The starting design is an 86-residue minibinder that rests two helices and its N-terminal loop against the target, a pyridoxamine 5'-phosphate oxidase N-terminal domain-containing protein.

Target sequence: MARTPDSIGAKALEFLSEYHLATLTTLRKDGSPHVVAVGFTWDGEAGLARVITFEGSQKTLNVERGGYAVVSQVDGGRWLTLEGPARVTREPADVREGERRYAARYREPRPNPRRVVIEIAVERVMGSVLDPI

Starting design: SGGYYPGDDEYANPYQYFLSVIKYLRKELRKYKKEGDKEGAEKIVETVKYILRWLLRQPDKNTKQMKRIRRLLREILKEAEEFVNQ

A model of the two together, with the target as the first chain:
């Protein structure tokens, strides 16, 4: 059963802070799924999952069409999926924030003059690491 | 020396990554030159200088591939600076 981000407690936050790749699912123009490996970061204050990427990537094009996006992180029996409406931002402050959070979780990203950020306004969560109901 | 960074599945190694960046910067510089947009070209100058500094901090800076990347970036820098100073 899908739950809201309020269900993200200490166990889920710990999992989200660990070094894990995830999959990002977006929809192509014809509705078929595009699924790729990404890093992402969770911002509980803003309710955002962020994926740094570049202008013109397929995931960027898919979100630009008024997209919905899903990130899913799996480590053995631990898993967490975050999903919601998504947008692409190119604002320099937003790009710097996405890169800062990425560096804090993973490593300093390479310079990328085409950098954009996909922001997922997370409305639904699922996972084994969520707090019990 | 195949450094993979999570979050970008289109670029498996640093050489291909920066070749793609170079192609983009060349395309943007051609656009700015056609438009007479010196402010845009100045941003390319700043960007290329930042990338060159970043590359010189990396452990792979002296590989043949990374030396070639810096050479191509210096060509862009020269072209952009010449346009800005017309």
């Amino acid at each position: 059963m899908a739950r809201t981000p309020d269900s993200i407690g200490a166990k889920a936050l710990e999992f989200l802070s660990e070094y894990h790749l995830a999959t990002l699912t977006t929809l192509r123009k014809d509705g078929s799924p595009h699924v790729v490996a990404v890093g992402f970061t969770w911002d509980g204050e803003a309710g955002l999952a962020r994926v740094i990427t570049f202008e013109g990537s397929q995931k960027t094009l898919n979100v630009e069409r008024g997209g919905y996006a899903v990130v899913s992180q799996v480590d053995g029996g631990r898993w967490l999926t975050l999903e919601g409406p998504a947008r692409v931002t190119r604002e320099p402050a937003d790009v710097r924030e996405g890169e800062r959070r990425y560096a804090a979780r993973y490593r300093e990203p390479r310079p990328n003059p085409r950098r954009v950020v996909i922001e997922i306004a997370v409305e639904r969560v699922m996972g084994s690491v969520l707090d019990p109901i | 020396s195949g450094g993979y960074y999570p979050g970008d599945d289109e670029y498996a190694n640093p050489y291909q990554y920066f070749l793609s960046v170079i192609k983009y910067l060349r395309k943007e510089l051609r656009k700015y030159k056609k438009e007479g947009d010196k402010e845009g070209a100045e941003k390319i100058v700043e960007t290329v200088k930042y990338i060159l500094r970043w590359l010189l901090r990396q452990p792979d800076k002296n590989t043949k591939q990374m030396k070639r990347i810096r050479r191509l970036l210096r060509e862009i820098l020269k072209e952009a600076e010449e346009f800005v100073n017309q």

The binder's helices gather aromatic and aliphatic side chains around a target loop running from Arg107 to Arg114, especially its Pro111 and Pro113. The binder's own loop reaches across to target Leu21, Phe54, Lys59 and Tyr102. All complexes here are modeled, and all binding outcomes are predicted from them, not measured. Each mutant is made from the working design, the best so far, and compared with it.

Binder Tyr24, in the first helix, lies against target Pro113 and Arg114. What does Y24E do?

Prediction: It is expected to diminish binding greatly. Glutamate loses Pro113 and only grazes Arg114, suggesting that an opposite charge cannot replace the ring's packing. Tyr24 stays.

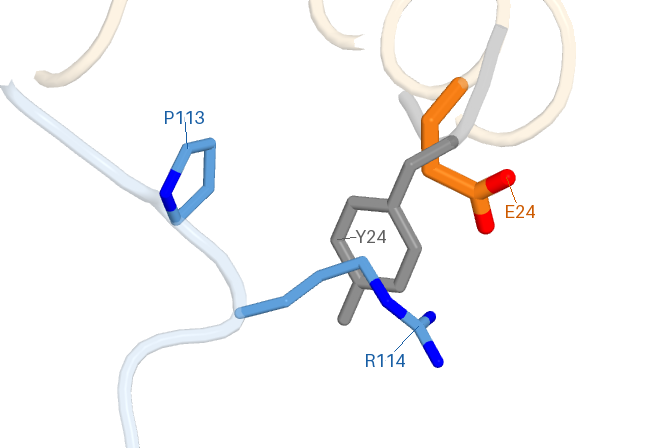
Y24E beside target Pro113 and Arg114, with the old side chain gray, the new one orange and target residues blue. Only one of the repeated predictions is pictured each time, with dashes for its possible hydrogen bonds; the description keeps to bonds found in a majority of the models.

Binder Tyr50, in the second helix, touches target Pro111. How does Y50F fare?

Prediction: Computed affinity is about the same, and Tyr50 stays. Phenylalanine still meets Pro111, so the hydroxyl seems dispensable.

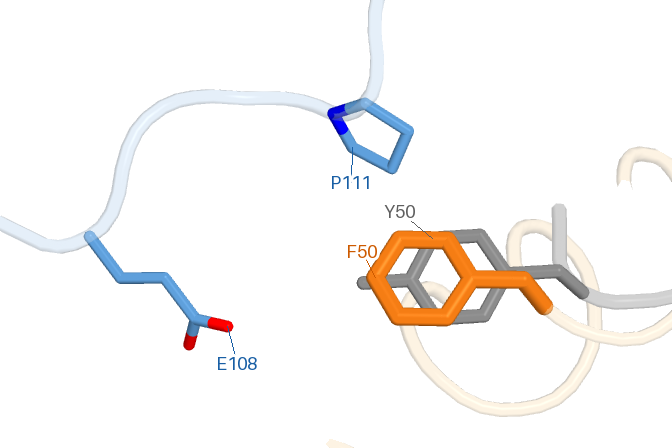
Y50F with target Glu108 and Pro111.

One turn away, binder Thr47 contacts target Pro113. What follows from T47F?

Prediction: The substitution is computed to be favorable and enters the working design. Phenylalanine spans target Pro111, Asn112 and Pro113, while binder Trp54 gains a hydrogen bond to the backbone of target Pro109. The larger nonpolar surface probably covers the prolines more fully.

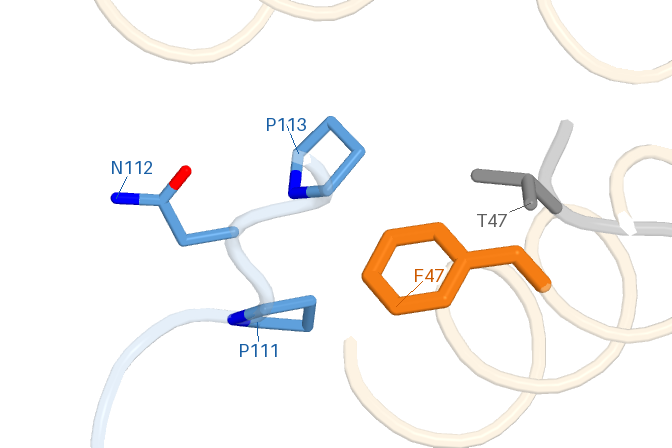
T47F with target Pro111, Asn112 and Pro113.

Besides making that hydrogen bond, binder Trp54 lies along target Glu108 through Pro111. What happens with W54Y?

Prediction: Modeled affinity increases, and Tyr54 is carried forward. It gives up Pro109 but keeps the other neighbors, and the binder shifts, bringing its Pro14 and Phe18 against target Arg110. A smaller ring may let the helices settle better.

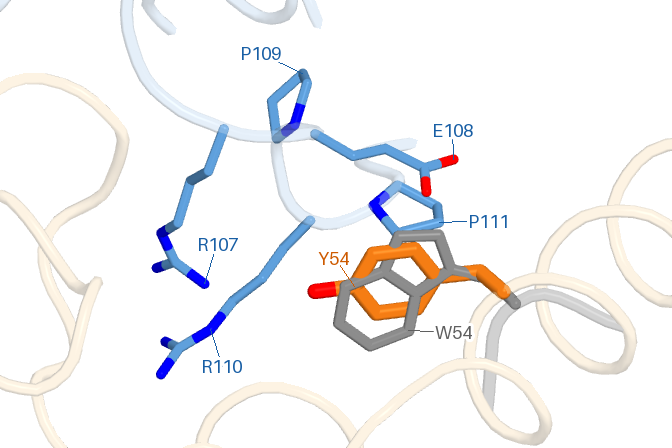
W54Y with target Arg107 through Pro111.

In the binder's loop, Tyr5 now touches target Leu21 and Tyr19, hydrogen bonding to the latter. What is the effect of Y5P?

Prediction: Binding is computed to be essentially unchanged, so Tyr5 stays. Proline only brushes Leu21, but binder Asp8 gains contact with target Phe54 and a salt bridge to Lys59, perhaps offsetting the loss.

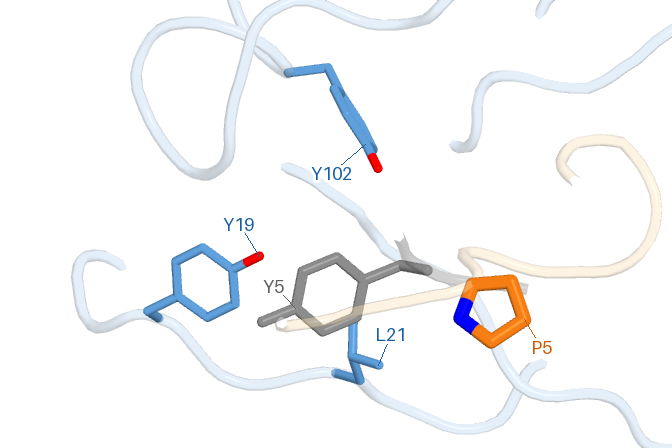
Y5P with target Tyr19, Leu21 and Tyr102.

Binder Arg53, in the second helix, has no consistent target contact. What about R53K?

Prediction: The swap is computed to be neutral and is not kept. Lysine also finds no lasting partner, which likely explains the indifference.

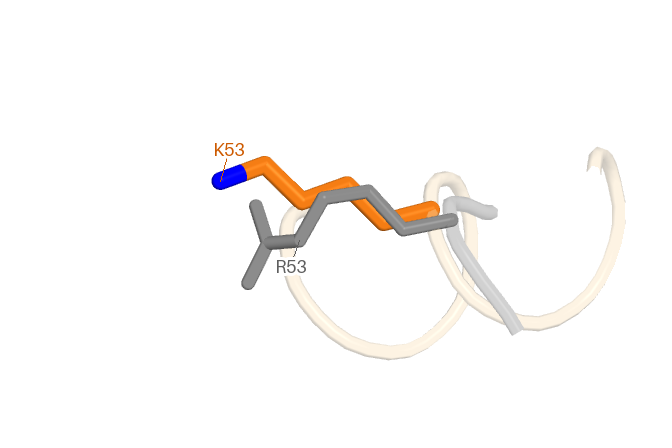
R53K, with no target residue near enough to show.

Binder Leu25, in the first helix, sits against target Pro113. How does L25K compare?

Prediction: Expected affinity decreases sharply, and Leu25 stays. Lysine still reaches Pro113, though binder Pro14 leaves target Arg110. The contacts hardly explain so large a drop; placing a charge in a nonpolar cluster is a plausible cause.

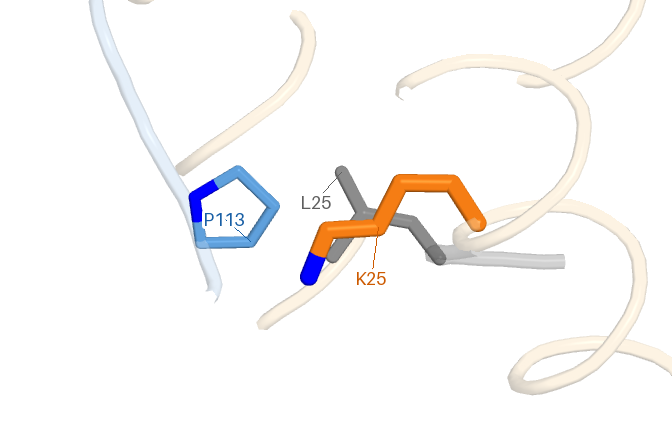
L25K with target Pro113.

Binder Asp9, in the loop, forms a salt bridge with target Arg110. What does D9N change?

Prediction: Computed affinity holds level, and Asp9 stays. Asparagine has no stable contact, but the binder shifts so that its Tyr5 hydrogen bonds to target Arg107 and its Pro6 meets target Leu21. These gains may compensate.

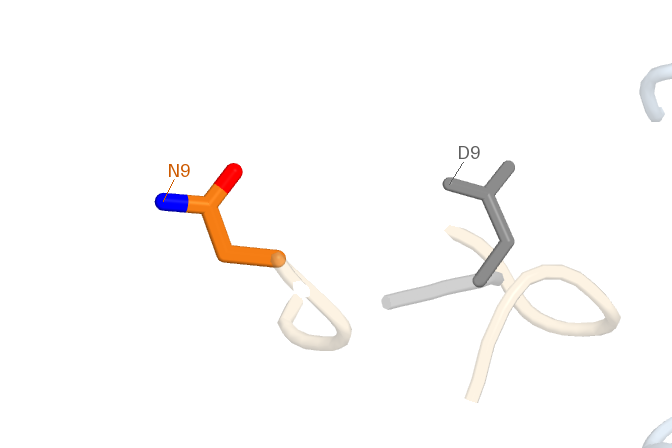
D9N, with the old binder overlaid on the new pose and no target residue near enough to show.

Binder Tyr24 still rests on target Pro113 and Arg114. How does Y24F turn out?

Prediction: It is computed to be neutral and is set aside. Phenylalanine preserves both contacts. Together with Y24E, this suggests that the ring matters and the hydroxyl adds little.

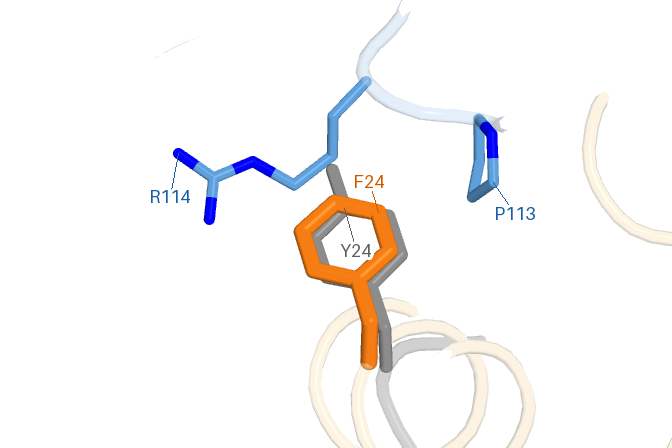
Y24F with target Pro113 and Arg114.

What if binder Asp9, paired with target Arg110, undergoes D9Q?

Prediction: Modeled binding scarcely moves, and the working design stands. Glutamine only skims target Phe54, Arg110, Asn112 and Arg115. Again the salt bridge appears expendable, as exposed ones often are.

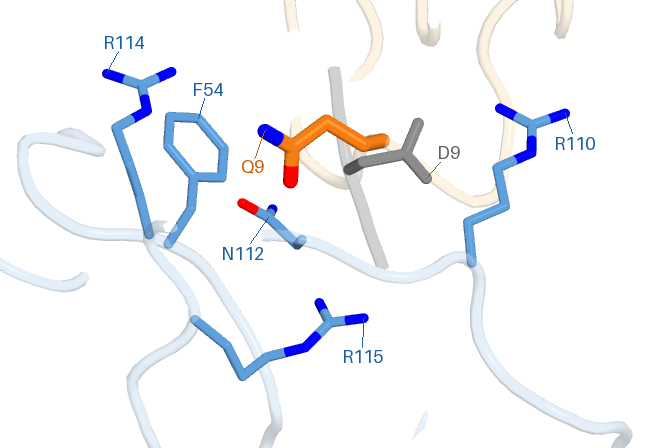
D9Q with target Phe54, Arg110, Asn112, Arg114 and Arg115.

Near the binder's N-terminus, Gly3 lightly brushes target Arg107. What comes of G3Y?

Prediction: No real change in affinity is expected, so Gly3 stays. Tyrosine makes no persistent contact, and its bulk apparently goes unused.

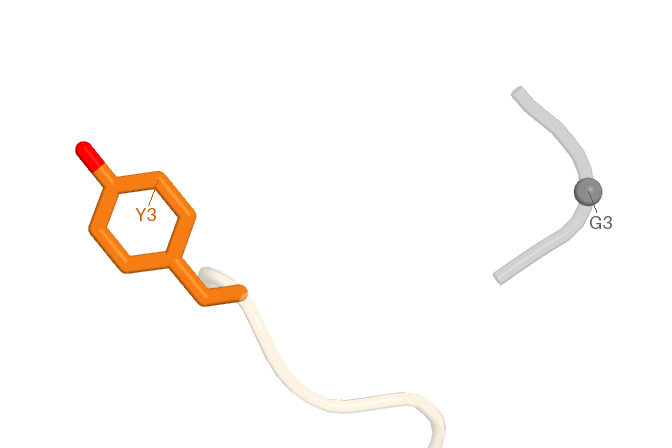
G3Y, with the old binder overlaid on the new pose and no target residue in drawing range.

Binder Tyr54 lies against target Glu108, Arg110 and Pro111. Where does Y54D lead?

Prediction: It is computed to be strongly unfavorable, and Tyr54 stays. The mutant cannot be placed reliably on the target, so its contacts are unknown. Losing the ring and putting a negative charge near Glu108 could both contribute.

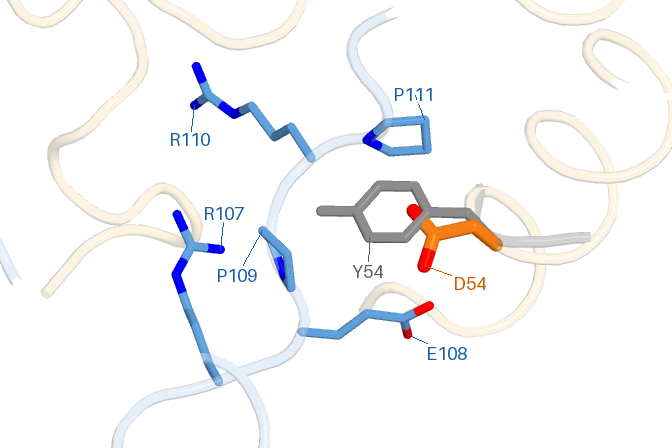
Y54D overlaid on the earlier design's pose, with target Arg107 through Pro111.

Binder Gly3 has just its glancing contact with target Arg107. What does G3A do?

Prediction: Computed affinity is similar, and the substitution is not adopted. Alanine, like tyrosine, fails to engage the target steadily, suggesting that this position contributes little.

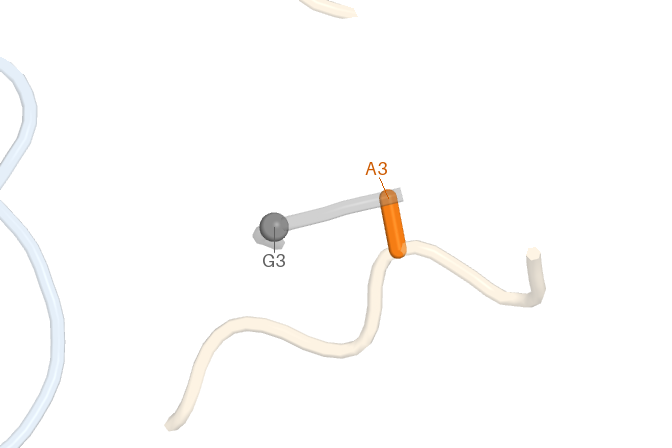
G3A, with the old binder overlaid on the new pose and no target residue close enough to draw.

How does Y54F fare, given binder Tyr54's contacts with target Glu108, Arg110 and Pro111?

Prediction: Modeled affinity is about level, so Tyr54 remains. Phenylalanine keeps those contacts and adds target Pro109. A single aromatic ring seems to suit this site, with or without a hydroxyl.

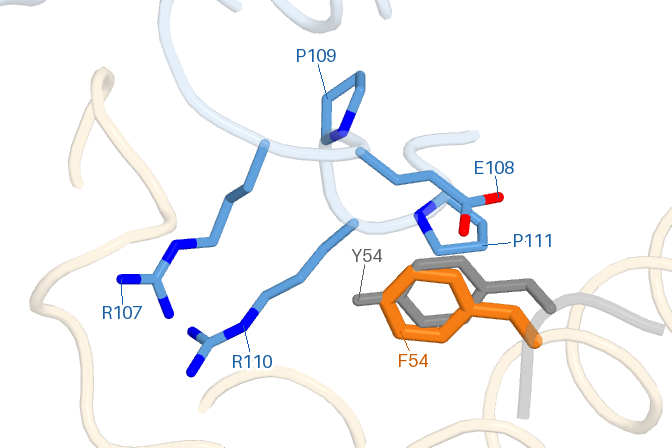
Y54F with target Arg107 through Pro111.

What happens when binder Leu25, against target Pro113, takes the substitution L25M?

Prediction: The exchange is computed to be neutral, and Leu25 remains. Methionine maintains the contact. Binder Pro14 leaves target Arg110 here too, so lysine's charge is the likelier explanation for the L25K result.

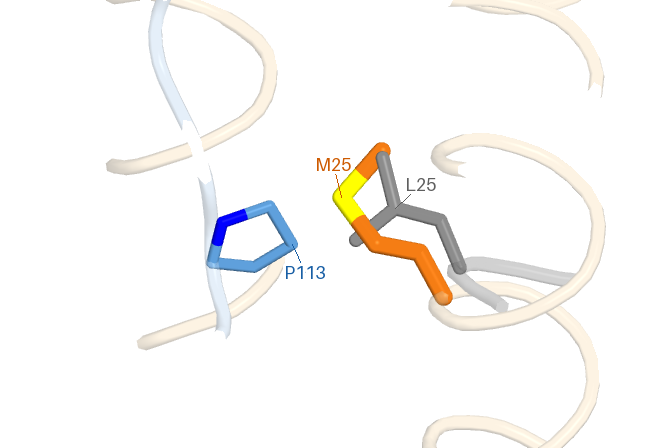
L25M with target Pro113.

Binder Phe18, in the first helix, touches target Arg110 and Pro111. What is the effect of F18Y?

Prediction: It is expected to diminish binding, so Phe18 stays. Tyrosine keeps Arg110 but loses Pro111, and gains elsewhere, including a hydrogen bond from binder Tyr50 to target Glu108, do not make up the difference. The hydroxyl may fit poorly among nonpolar neighbors.

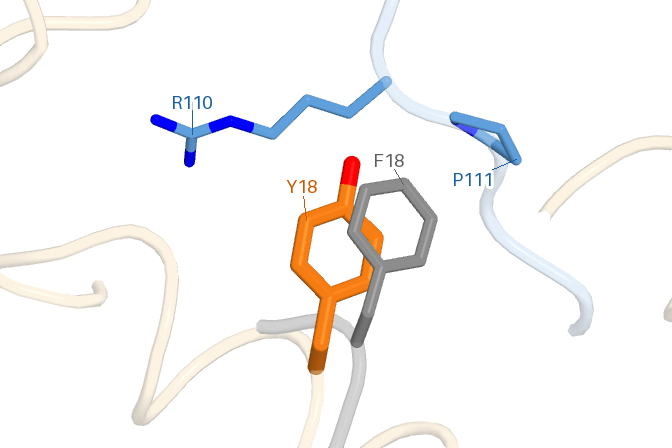
F18Y with target Arg110 and Pro111.

Binder Tyr5 contacts target Tyr19 and Leu21, while binder Pro6 just grazes target Ala37. What does Y5P+P6R do?

Prediction: The pair is expected to boost binding, and both substitutions are kept. In a shifted pose, binder Pro5 rests on Leu21 and hydrogen bonds through its backbone to Tyr19. Binder Arg6 lies against target Arg107 and Arg110 despite their like charges. Binder Tyr4 gains contacts with target Tyr19 and Arg107, and binder Asp8 with target Val36. The benefit may come from reseating the whole loop. Y5P alone is computed to be neutral and P6R is never tried alone, so Arg6 may or may not need Pro5.

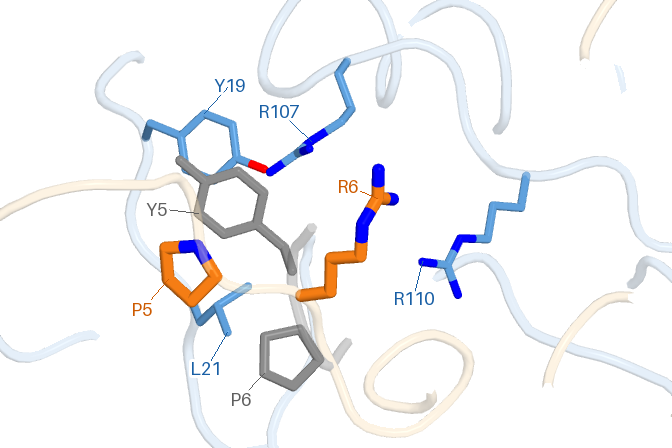
Y5P+P6R, with the old binder overlaid on the new pose, beside target Tyr19, Leu21, Arg107 and Arg110.

The best design overall is Y5P+P6R+T47F+W54Y. Its predicted affinity increases greatly over the start, and its interface is modeled with confidence.

Final design: SGGYPRGDDEYANPYQYFLSVIKYLRKELRKYKKEGDKEGAEKIVEFVKYILRYLLRQPDKNTKQMKRIRRLLREILKEAEEFVNQ

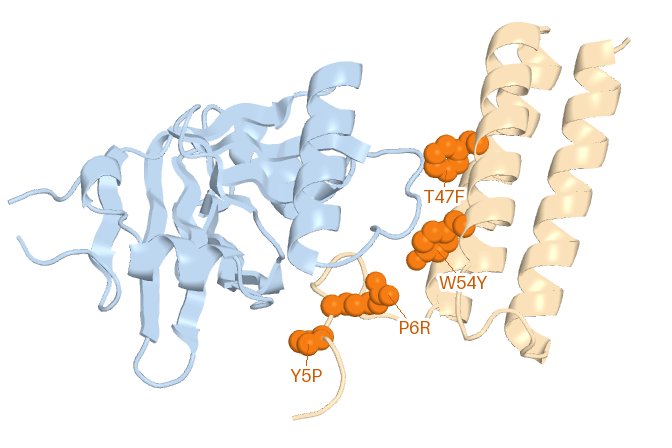
The final complex, with the target pale blue, the binder pale orange and side chains that differ from the start as orange spheres.

Above all, the predictions favor a nonpolar, ring-rich cradle for target Pro111 and Pro113. Binder Phe18, Tyr50, Ile51 and Tyr54 surround the first, binder Val21, Tyr24 and Leu25 cover the second, and Phe47 bridges them. Binder Tyr17 adds a hydrogen bond to the backbone of target Pro111. Among the residues tried, the preferred choices are phenylalanine at binder positions 18 and 47, tyrosine or phenylalanine at 24, 50 and 54, and leucine or methionine at 25.

In the binder's loop, the predictions favor Pro5 with Arg6, an arrangement in which binder Asp8 and Asp9 both pair with target Lys59. Binder positions 3, 9 and 53 appear tolerant in the designs where they are varied. What the predictions advise avoiding is a hydroxyl on binder Phe18, and especially a charged side chain in place of the nonpolar packing at binder positions 24, 25 or 54.